An aspartate, flanked on its helix by alanine, tyrosine, leucine and methionine side chains, stands out as a charge in a largely nonpolar site on the target, a DUF222 domain-containing protein from an Acidobacteriaceae bacterium. The binder is a helical minibinder of 81 residues. All structures and outcomes here are computed predictions rather than measurements, and real binding may differ.

Target sequence, which may be a single domain of the protein: MNEALREELLAMRAEDLRVRGELLESGELGRGYGPRMEAVHRCNALRLREIIAEHGWPDIDLVGAEGTLAAWFIAQHAIGEPQLQRQALRLVQEKVKQGKAPAAQAAYLLDRIAMYEGRPAFSHRRMSLNGTDEGR

Starting binder: MYETVKKILEEFNRTGDLKKIIKEQSKKAEEAKDENPDLYIDVKAFLAGLELLGDLTDDKEEIRKFIEPKLEIKKKEYLSN

A model of the two together, with the target as the first chain:
């Protein structure tokens, strides 16, 4: 197991939750998806891309169950990174078949991707970035 | 959406027939699409995830553990109106 990578993934999730907690406390989260939350999600997504490029998907064997959950959490929140979310979906499904990731994580990723891809605001689909984030 | 997820869980607990439930709920969503397009999108996205889960596992408890958290989230949203 790569302990340093596991701890890094847990810290990335903790930062997401910390910022979300601050925005909730200030009331800013009730006004929709803002730049502070987006910045955290993009930063975590960038780092997750680097981790995947170097190590592959952080599975249970590499980072343990909690590290795998954190990697999934980061991918789930990467709504501005649709190619990363699709990559994560494919990789998680492969790990599920090997018994190295939970099946539900694949289902959650597909649910998130399909919801955002299937949004019917046709007048806004090309231009719109004003959809409500799941953080509501 | 709360009511939809609640119905899915209740029917799954009763019958265990995930494919039938998905088919029925997809049809209901199509029939109501024009009246509530945002609900349609939410329902179809959830059903796609549920269908993938059913393809990856036969473990009914794992399937419930996918549905139950979604129900809790939507219950909170419903009660917060």
């Amino acid at each position: 197991m790569n302990e340093a990578l596991r701890e890094e993934l847990l810290a990335m999730r903790a930062e997401d939750l910390r910022v979300r907690g601050e925005l909730l406390e200030s009331g800013e989260l009730g006004r929709g998806y803002g730049p502070r939350m987006e910045a955290v999600h993009r930063c975590n997504a960038l780092r997750l891309r680097e981790i995947i490029a170097e190590h592959g998907w952080p599975d249970i064997d590499l980072v343990g169950a909690e590290g795998t959950l954190a990697a999934w959490f980061i991918a789930q929140h990467a709504i501005g990174e649709p190619q990363l979310q699709r990559q994560a979906l494919r990789l998680v499904q492969e790990k599920v078949k090997q018994g190295k990731a939970p099946a539900a994580q694949a289902a959650y990723l597909l649910d998130r991707i399909a919801m955002y891809e299937g949004r019917p605001a046709f007048s806004h689909r090309r231009m719109s970035l004003n959809g409500t984030d799941e953080g509501r | 959406m709360y009511e939809t997820v609640k119905k899915i869980l209740e029917e799954f607990n009763r019958t265990g027939d995930l494919k039938k439930i998905i088919k029925e709920q997809s049809k209901k969503a199509e029939e109501a699409k024009d009246e509530n397009p945002d609900l349609y999108i939410d329902v179809k996205a959830f059903l796609a995830g549920l269908e993938l889960l059913g393809d990856l596992t036969d473990d009914k408890e794992e399937i419930r553990k996918f549905i139950e958290p979604k129900l809790e989230i939507k219950k909170k949203e419903y009660l917060s109106n």

The binder's third helix lies along the site. Its Ile41 rests against target Met115 and Gly118, Ala45 against Ala114 and Met115, and Ala48 against Leu110, while Phe46 makes a backbone hydrogen bond with the aspartate, target Asp111. Further along, binder Leu52 meets target Gln93, Ala106 and Leu110, and binder Leu53 and Leu56 cover target Ala103.

From the binder's fourth helix, Glu62 hydrogen bonds to the backbone of target Ala103, and Lys70 forms a salt bridge with target Asp111. Binder Phe66 lies against target Ala107 and Tyr108, with a backbone hydrogen bond to the latter. Each trial mutates the binder and is compared with the reference, the best design so far, which at first is the starting design.

Trial 1, Phe66Ile, gives a far poorer predicted binder. The phenyl ring lies across target Ala107 and Tyr108 in the reference, whereas the isoleucine variant cannot be placed reliably on the target. A shorter, branched side chain probably cannot cover the same surface.

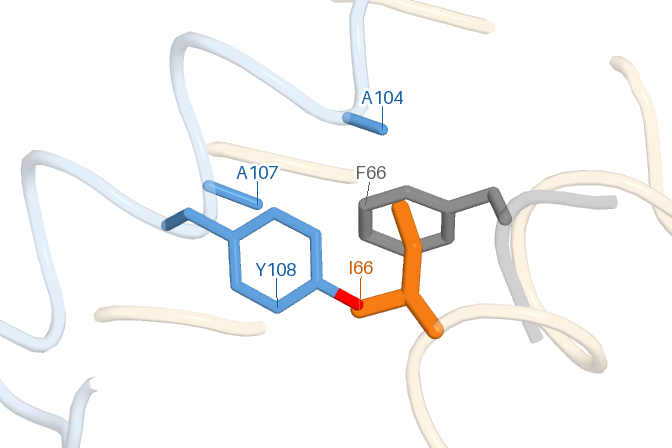
Phe66Ile beside target Ala104, Ala107 and Tyr108, with the old side chain in gray, the new one in orange and target residues in blue. Only one of the repeated predictions is pictured each time, with dashes for its possible hydrogen bonds; the text follows the consensus of the predictions, so the two can differ.

Trial 2 makes Phe66Met, and predicted binding is greatly reduced. Again no dependable arrangement of the complex emerges. Methionine is nonpolar, flexible and comfortable in a helix, which suggests that the patch at target Ala107 and Tyr108 calls for the shape of a ring as well as hydrophobicity.

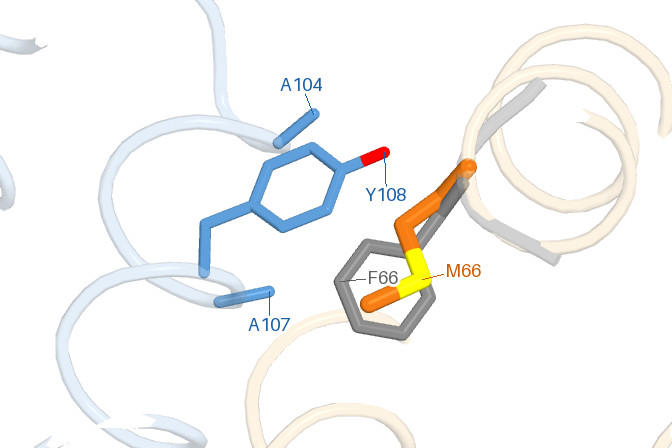
Phe66Met laid onto the earlier design's pose, with target Ala104, Ala107 and Tyr108.

In trial 3, Ala45Val is expected to give a weaker binder. The alanine methyl group sits against target Ala114 and Met115, and with valine the binder's position becomes uncertain. The helices may approach too closely here to admit a branched side chain.

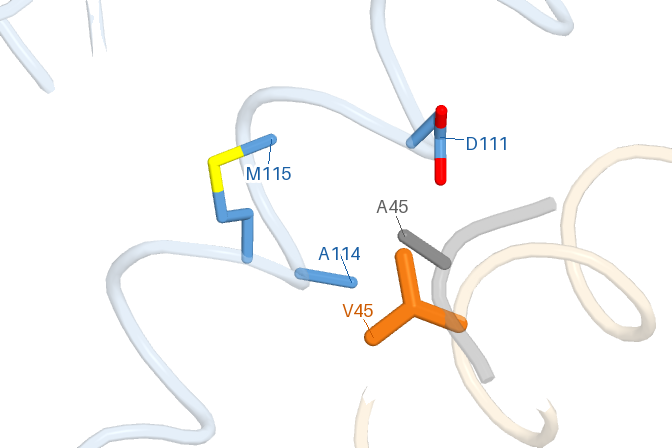
Ala45Val with target Asp111, Ala114 and Met115.

Glu62Val, in trial 4, is predicted to be very damaging. Valine has no side-chain group to replace the glutamate's hydrogen bond to the backbone of target Ala103, and it is less suited to a helix. Either could contribute, but the modelled complex is too uncertain to show new contacts.

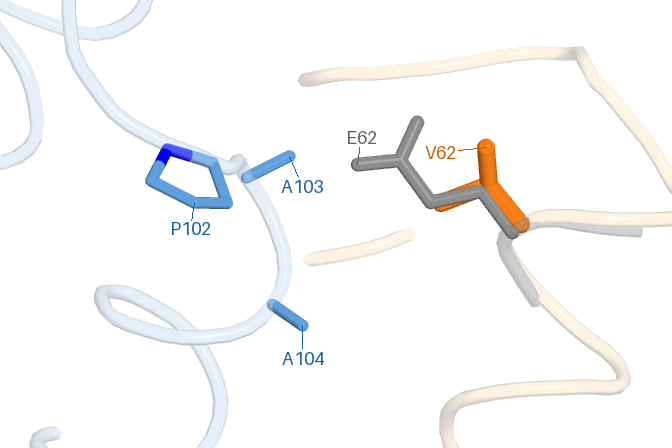
Glu62Val superimposed on the earlier design's pose, near target Pro102, Ala103 and Ala104.

Trial 5, Ala45Leu, yields a much poorer predicted binder. The close fit against target Ala114 and Met115 gives way to no trustworthy docking. Leucine favors helices more than valine does, yet is larger and fares worse, so crowding is the likelier explanation for both.

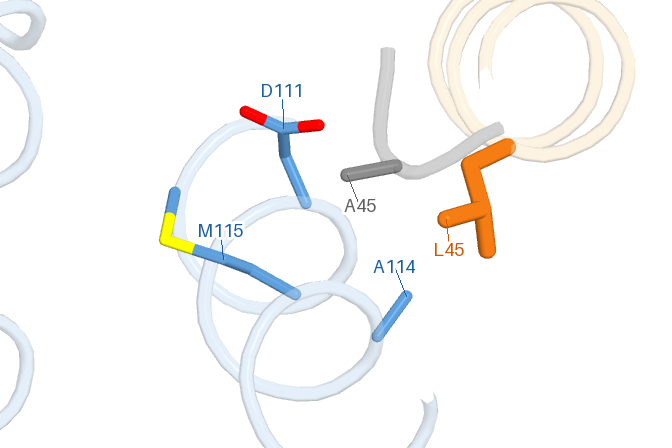
Ala45Leu with target Asp111, Ala114 and Met115.

With Ile41Glu in trial 6, predicted binding is essentially unchanged. The binder nevertheless moves, and residue 41 leaves target Met115 and Gly118 for Pro120. Binder Ala45 trades target Ala114 and Met115 for Pro120, Ala121 and Phe122, and binder Phe46 loses its hydrogen bond to target Asp111. The new contacts seem to offset the old, and the mutation is not kept.

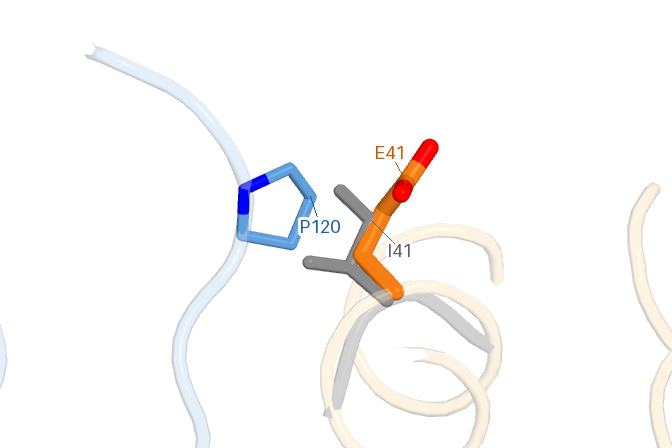
Ile41Glu beside target Pro120, with the old binder laid onto the new pose.

Trial 7 introduces Leu39Asp, which is predicted to be tolerated, without gain. Neither side chain at this third-helix position keeps a consistent contact with the target, which may be why so large a chemical change matters so little. The starting design remains the reference.

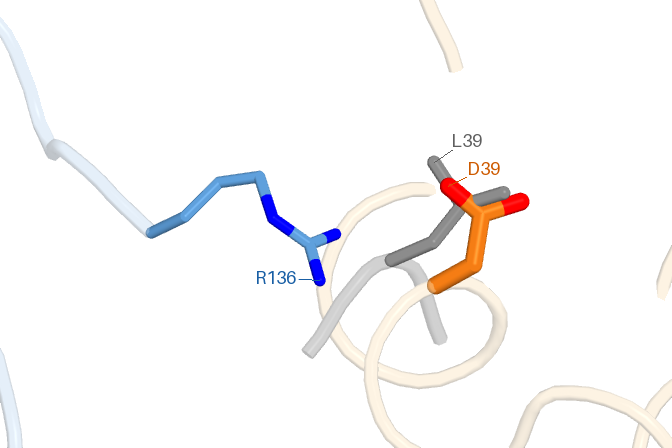
Leu39Asp with target Arg136.

Trial 8 introduces Arg64Lys, and predicted binding is greatly improved. Neither arginine nor lysine at this fourth-helix position is in lasting contact with the target, and the charge is preserved. Elsewhere, binder Asp42 gains a salt bridge to Arg119 in a target loop, while the backbone hydrogen bond between binder Phe46 and target Asp111 disappears. The new charge pair may account for the gain, though the contacts do not explain how the mutation brings it about. This variant becomes the reference.

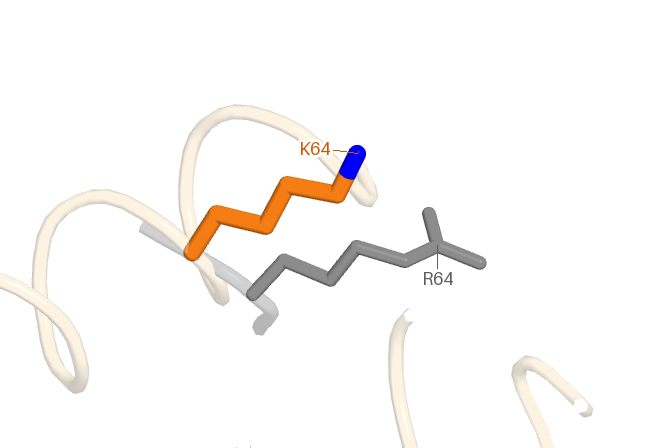
Arg64Lys, with no target residue near enough to be drawn.

In trial 9, Ala48Asp is expected to make a much weaker binder. Alanine rests on target Leu110, which aspartate only grazes. Binder Ile41 and Ala45 both lose target Met115, and Ala45 also loses target Asp111, although binder Thr57 picks up target Ala103. A carboxylate is probably costly to bury against leucine, which offers nothing to replace the water it sheds.

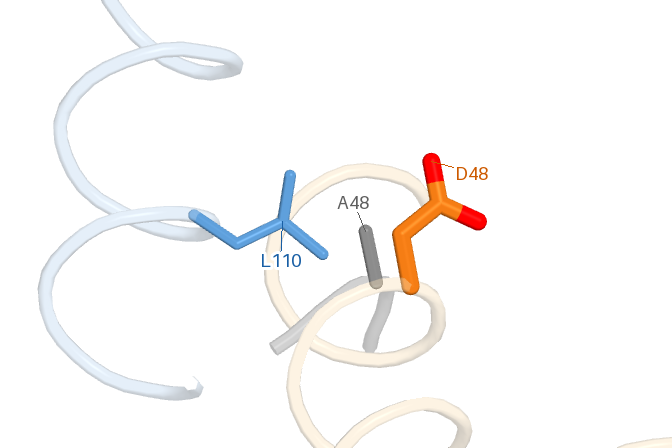
Ala48Asp next to target Leu110.

Asp42Gln, in trial 10, sharply reduces predicted binding. The neutral amide cannot keep the salt bridge to target Arg119 and only brushes Ala121 and Phe122. The binder shifts, with its Ile41 leaving target Met115, Gly118 and Arg119 for Pro120, its Ala45 reaching target Ala121 and its Met1 reaching target Phe122. This suggests that the charge pair helps hold the third helix in register.

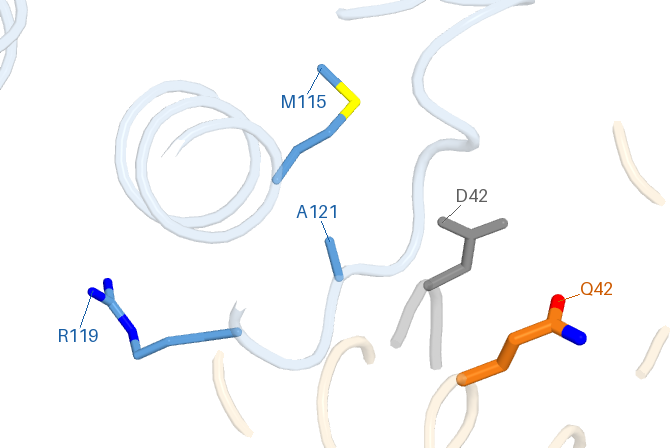
Asp42Gln with target Met115, Arg119 and Ala121.

Trial 11, Ile73His, leaves predicted binding about the same. Isoleucine on the fourth helix leans on target Glu134, while histidine makes only glancing contact with Asp133 and Glu134. Packing at this edge of the interface appears to count for little, and the reference keeps its isoleucine.

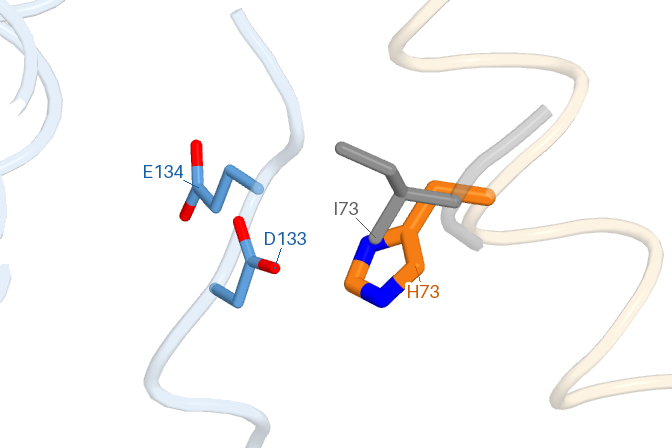
Ile73His near target Asp133 and Glu134.

In trial 12, Asp42Pro is predicted to be severely damaging. The salt bridge to target Arg119 is replaced by faint contact with Ala121 and Phe122, and the binder slides as it does with glutamine, carrying its Ile41 to target Pro120. Proline may also strain the helix, but the similar result from such different side chains points to the lost charge as the shared cause.

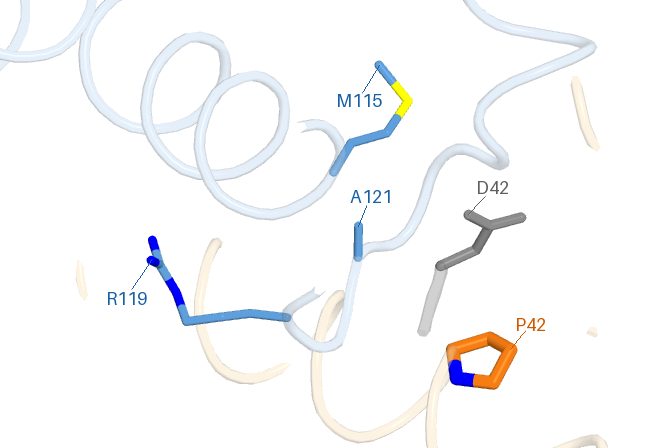
Asp42Pro with target Met115, Arg119 and Ala121.

Trial 13, Gly49Ala, gives a better predicted binder. Glycine in the third helix scarcely reaches target Ala107, Leu110 and Asp111, whereas alanine settles against Ala107 and Asp111. The added methyl group probably fills a small gap, and alanine may also steady the helix. The mutation joins Arg64Lys in the new reference.

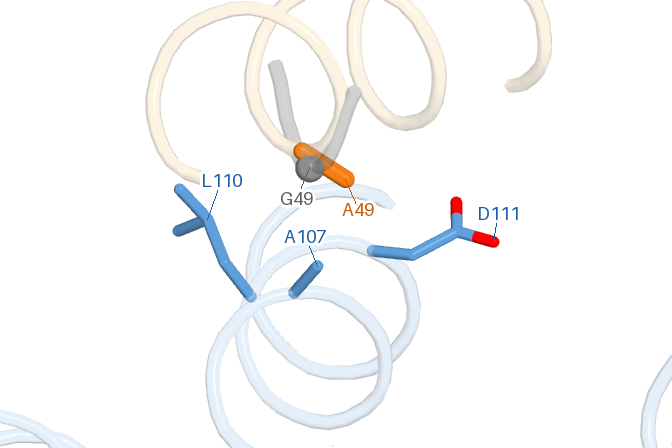
Gly49Ala with target Ala107, Leu110 and Asp111.

Trial 14 applies Ala48Asp to this reference, and predicted binding is reduced. Firm contact with target Leu110 again becomes marginal, but the other contacts now hold, which may be why the loss is smaller than in trial 9. In both backgrounds, a charge seems ill suited to this nonpolar spot.

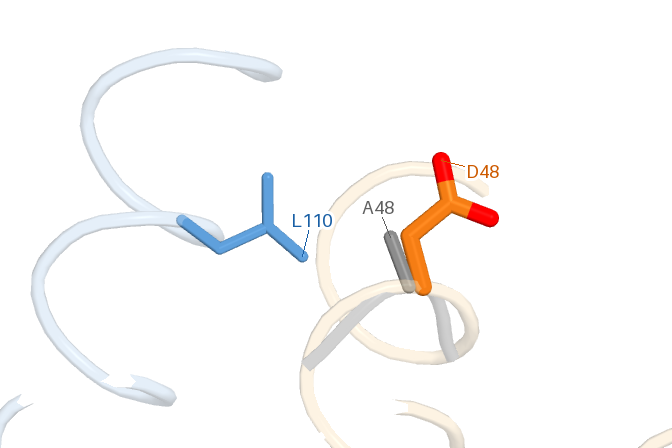
Ala48Asp beside target Leu110.

Phe66Leu, in trial 15, is expected to produce a far weaker binder. Leucine still touches target Ala107 and Tyr108, and binder Lys65 gains a backbone hydrogen bond with Tyr108, but binder Ala48 comes away from target Leu110. Reaching the same partners is evidently not enough. Together with the isoleucine and methionine results, this suggests that the broad, flat ring provides a fit that aliphatic side chains cannot.

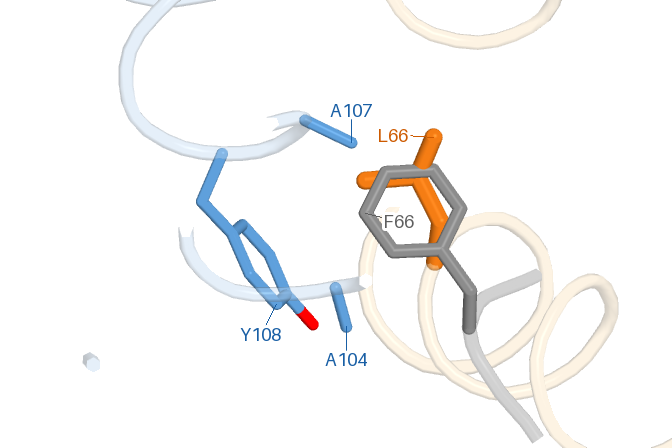
Phe66Leu with target Ala104, Ala107 and Tyr108.

Trial 16, Leu56Met, results in a poorer predicted binder. Methionine keeps the leucine's contacts with target Val96 and Ala103 and adds Ala106, so the contacts alone do not explain the loss. One possibility is that the more flexible chain costs more to hold in place.

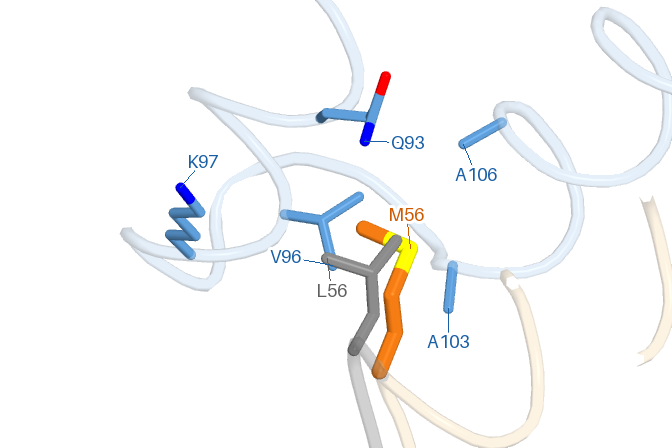
Leu56Met among target Gln93, Val96, Lys97, Ala103 and Ala106.

With Ile41Tyr in trial 17, predicted binding is greatly reduced. Isoleucine fits against target Met115, Gly118 and Arg119, while tyrosine lies on Pro120 in a shifted complex. Binder Ala45 moves from target Ala114 and Met115 to Pro120, Ala121 and Phe122, and the salt bridge between binder Asp42 and target Arg119 breaks. A similar shift is neutral with Ile41Glu, perhaps because the reference in that trial has no such bridge to lose.

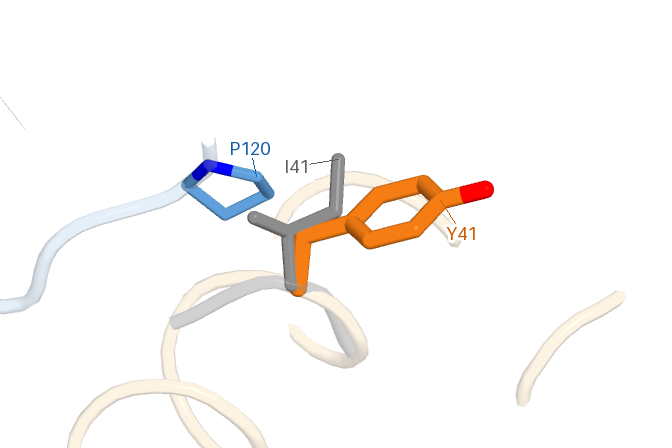
Ile41Tyr beside target Pro120, with the old binder superimposed on the new pose.

The best design overall is Gly49Ala/Arg64Lys, a far better predicted binder than the starting design, with a confidently modelled interface.

Final binder: MYETVKKILEEFNRTGDLKKIIKEQSKKAEEAKDENPDLYIDVKAFLAALELLGDLTDDKEEIKKFIEPKLEIKKKEYLSN

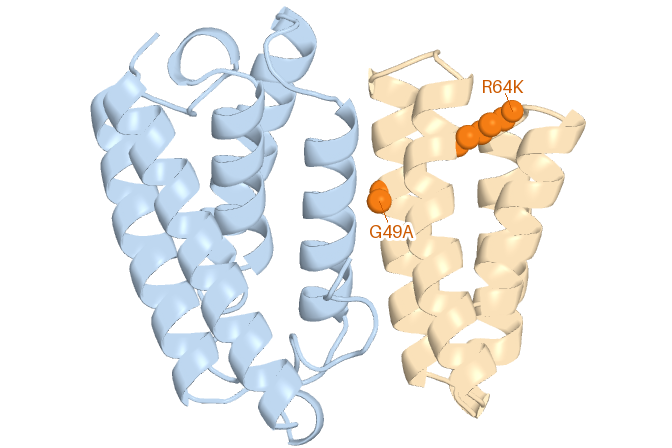
The whole final complex, with the target in pale blue, the binder in pale orange and the side chains that differ from the start as orange spheres.

Against this target, the predictions favor a helix that presents small nonpolar side chains where it comes closest. Alanines at binder positions 45, 48 and 49 fit against the target surface formed by Ala107, Leu110, Asp111, Ala114 and Met115. Larger hydrophobic residues surround them, with binder Ile41 on target Met115, Gly118 and Arg119, and binder Leu52, Leu53 and Leu56 over the patch around target Val96, Ala103 and Ala106. From the neighboring helix, position 66 does best with phenylalanine against target Ala107 and Tyr108.

The favored design also matches the target's charges. Binder Asp38 and Asp42 pair with target Arg119, and binder Lys70 with target Asp111 and Asp133, although of these binder residues only Asp42 is tested by mutation. Lysine is preferred to arginine at binder position 64, apparently indirectly, and glutamate to valine at 62, even though its starting hydrogen bond is not among the final contacts. Binder positions 39 and 73 tolerate the changes tried.

In the binder, the predictions argue against added bulk at 45, aspartate at 48, loss of the negative charge at 42, tyrosine at 41, methionine at 56 and an aliphatic side chain in place of the ring at 66.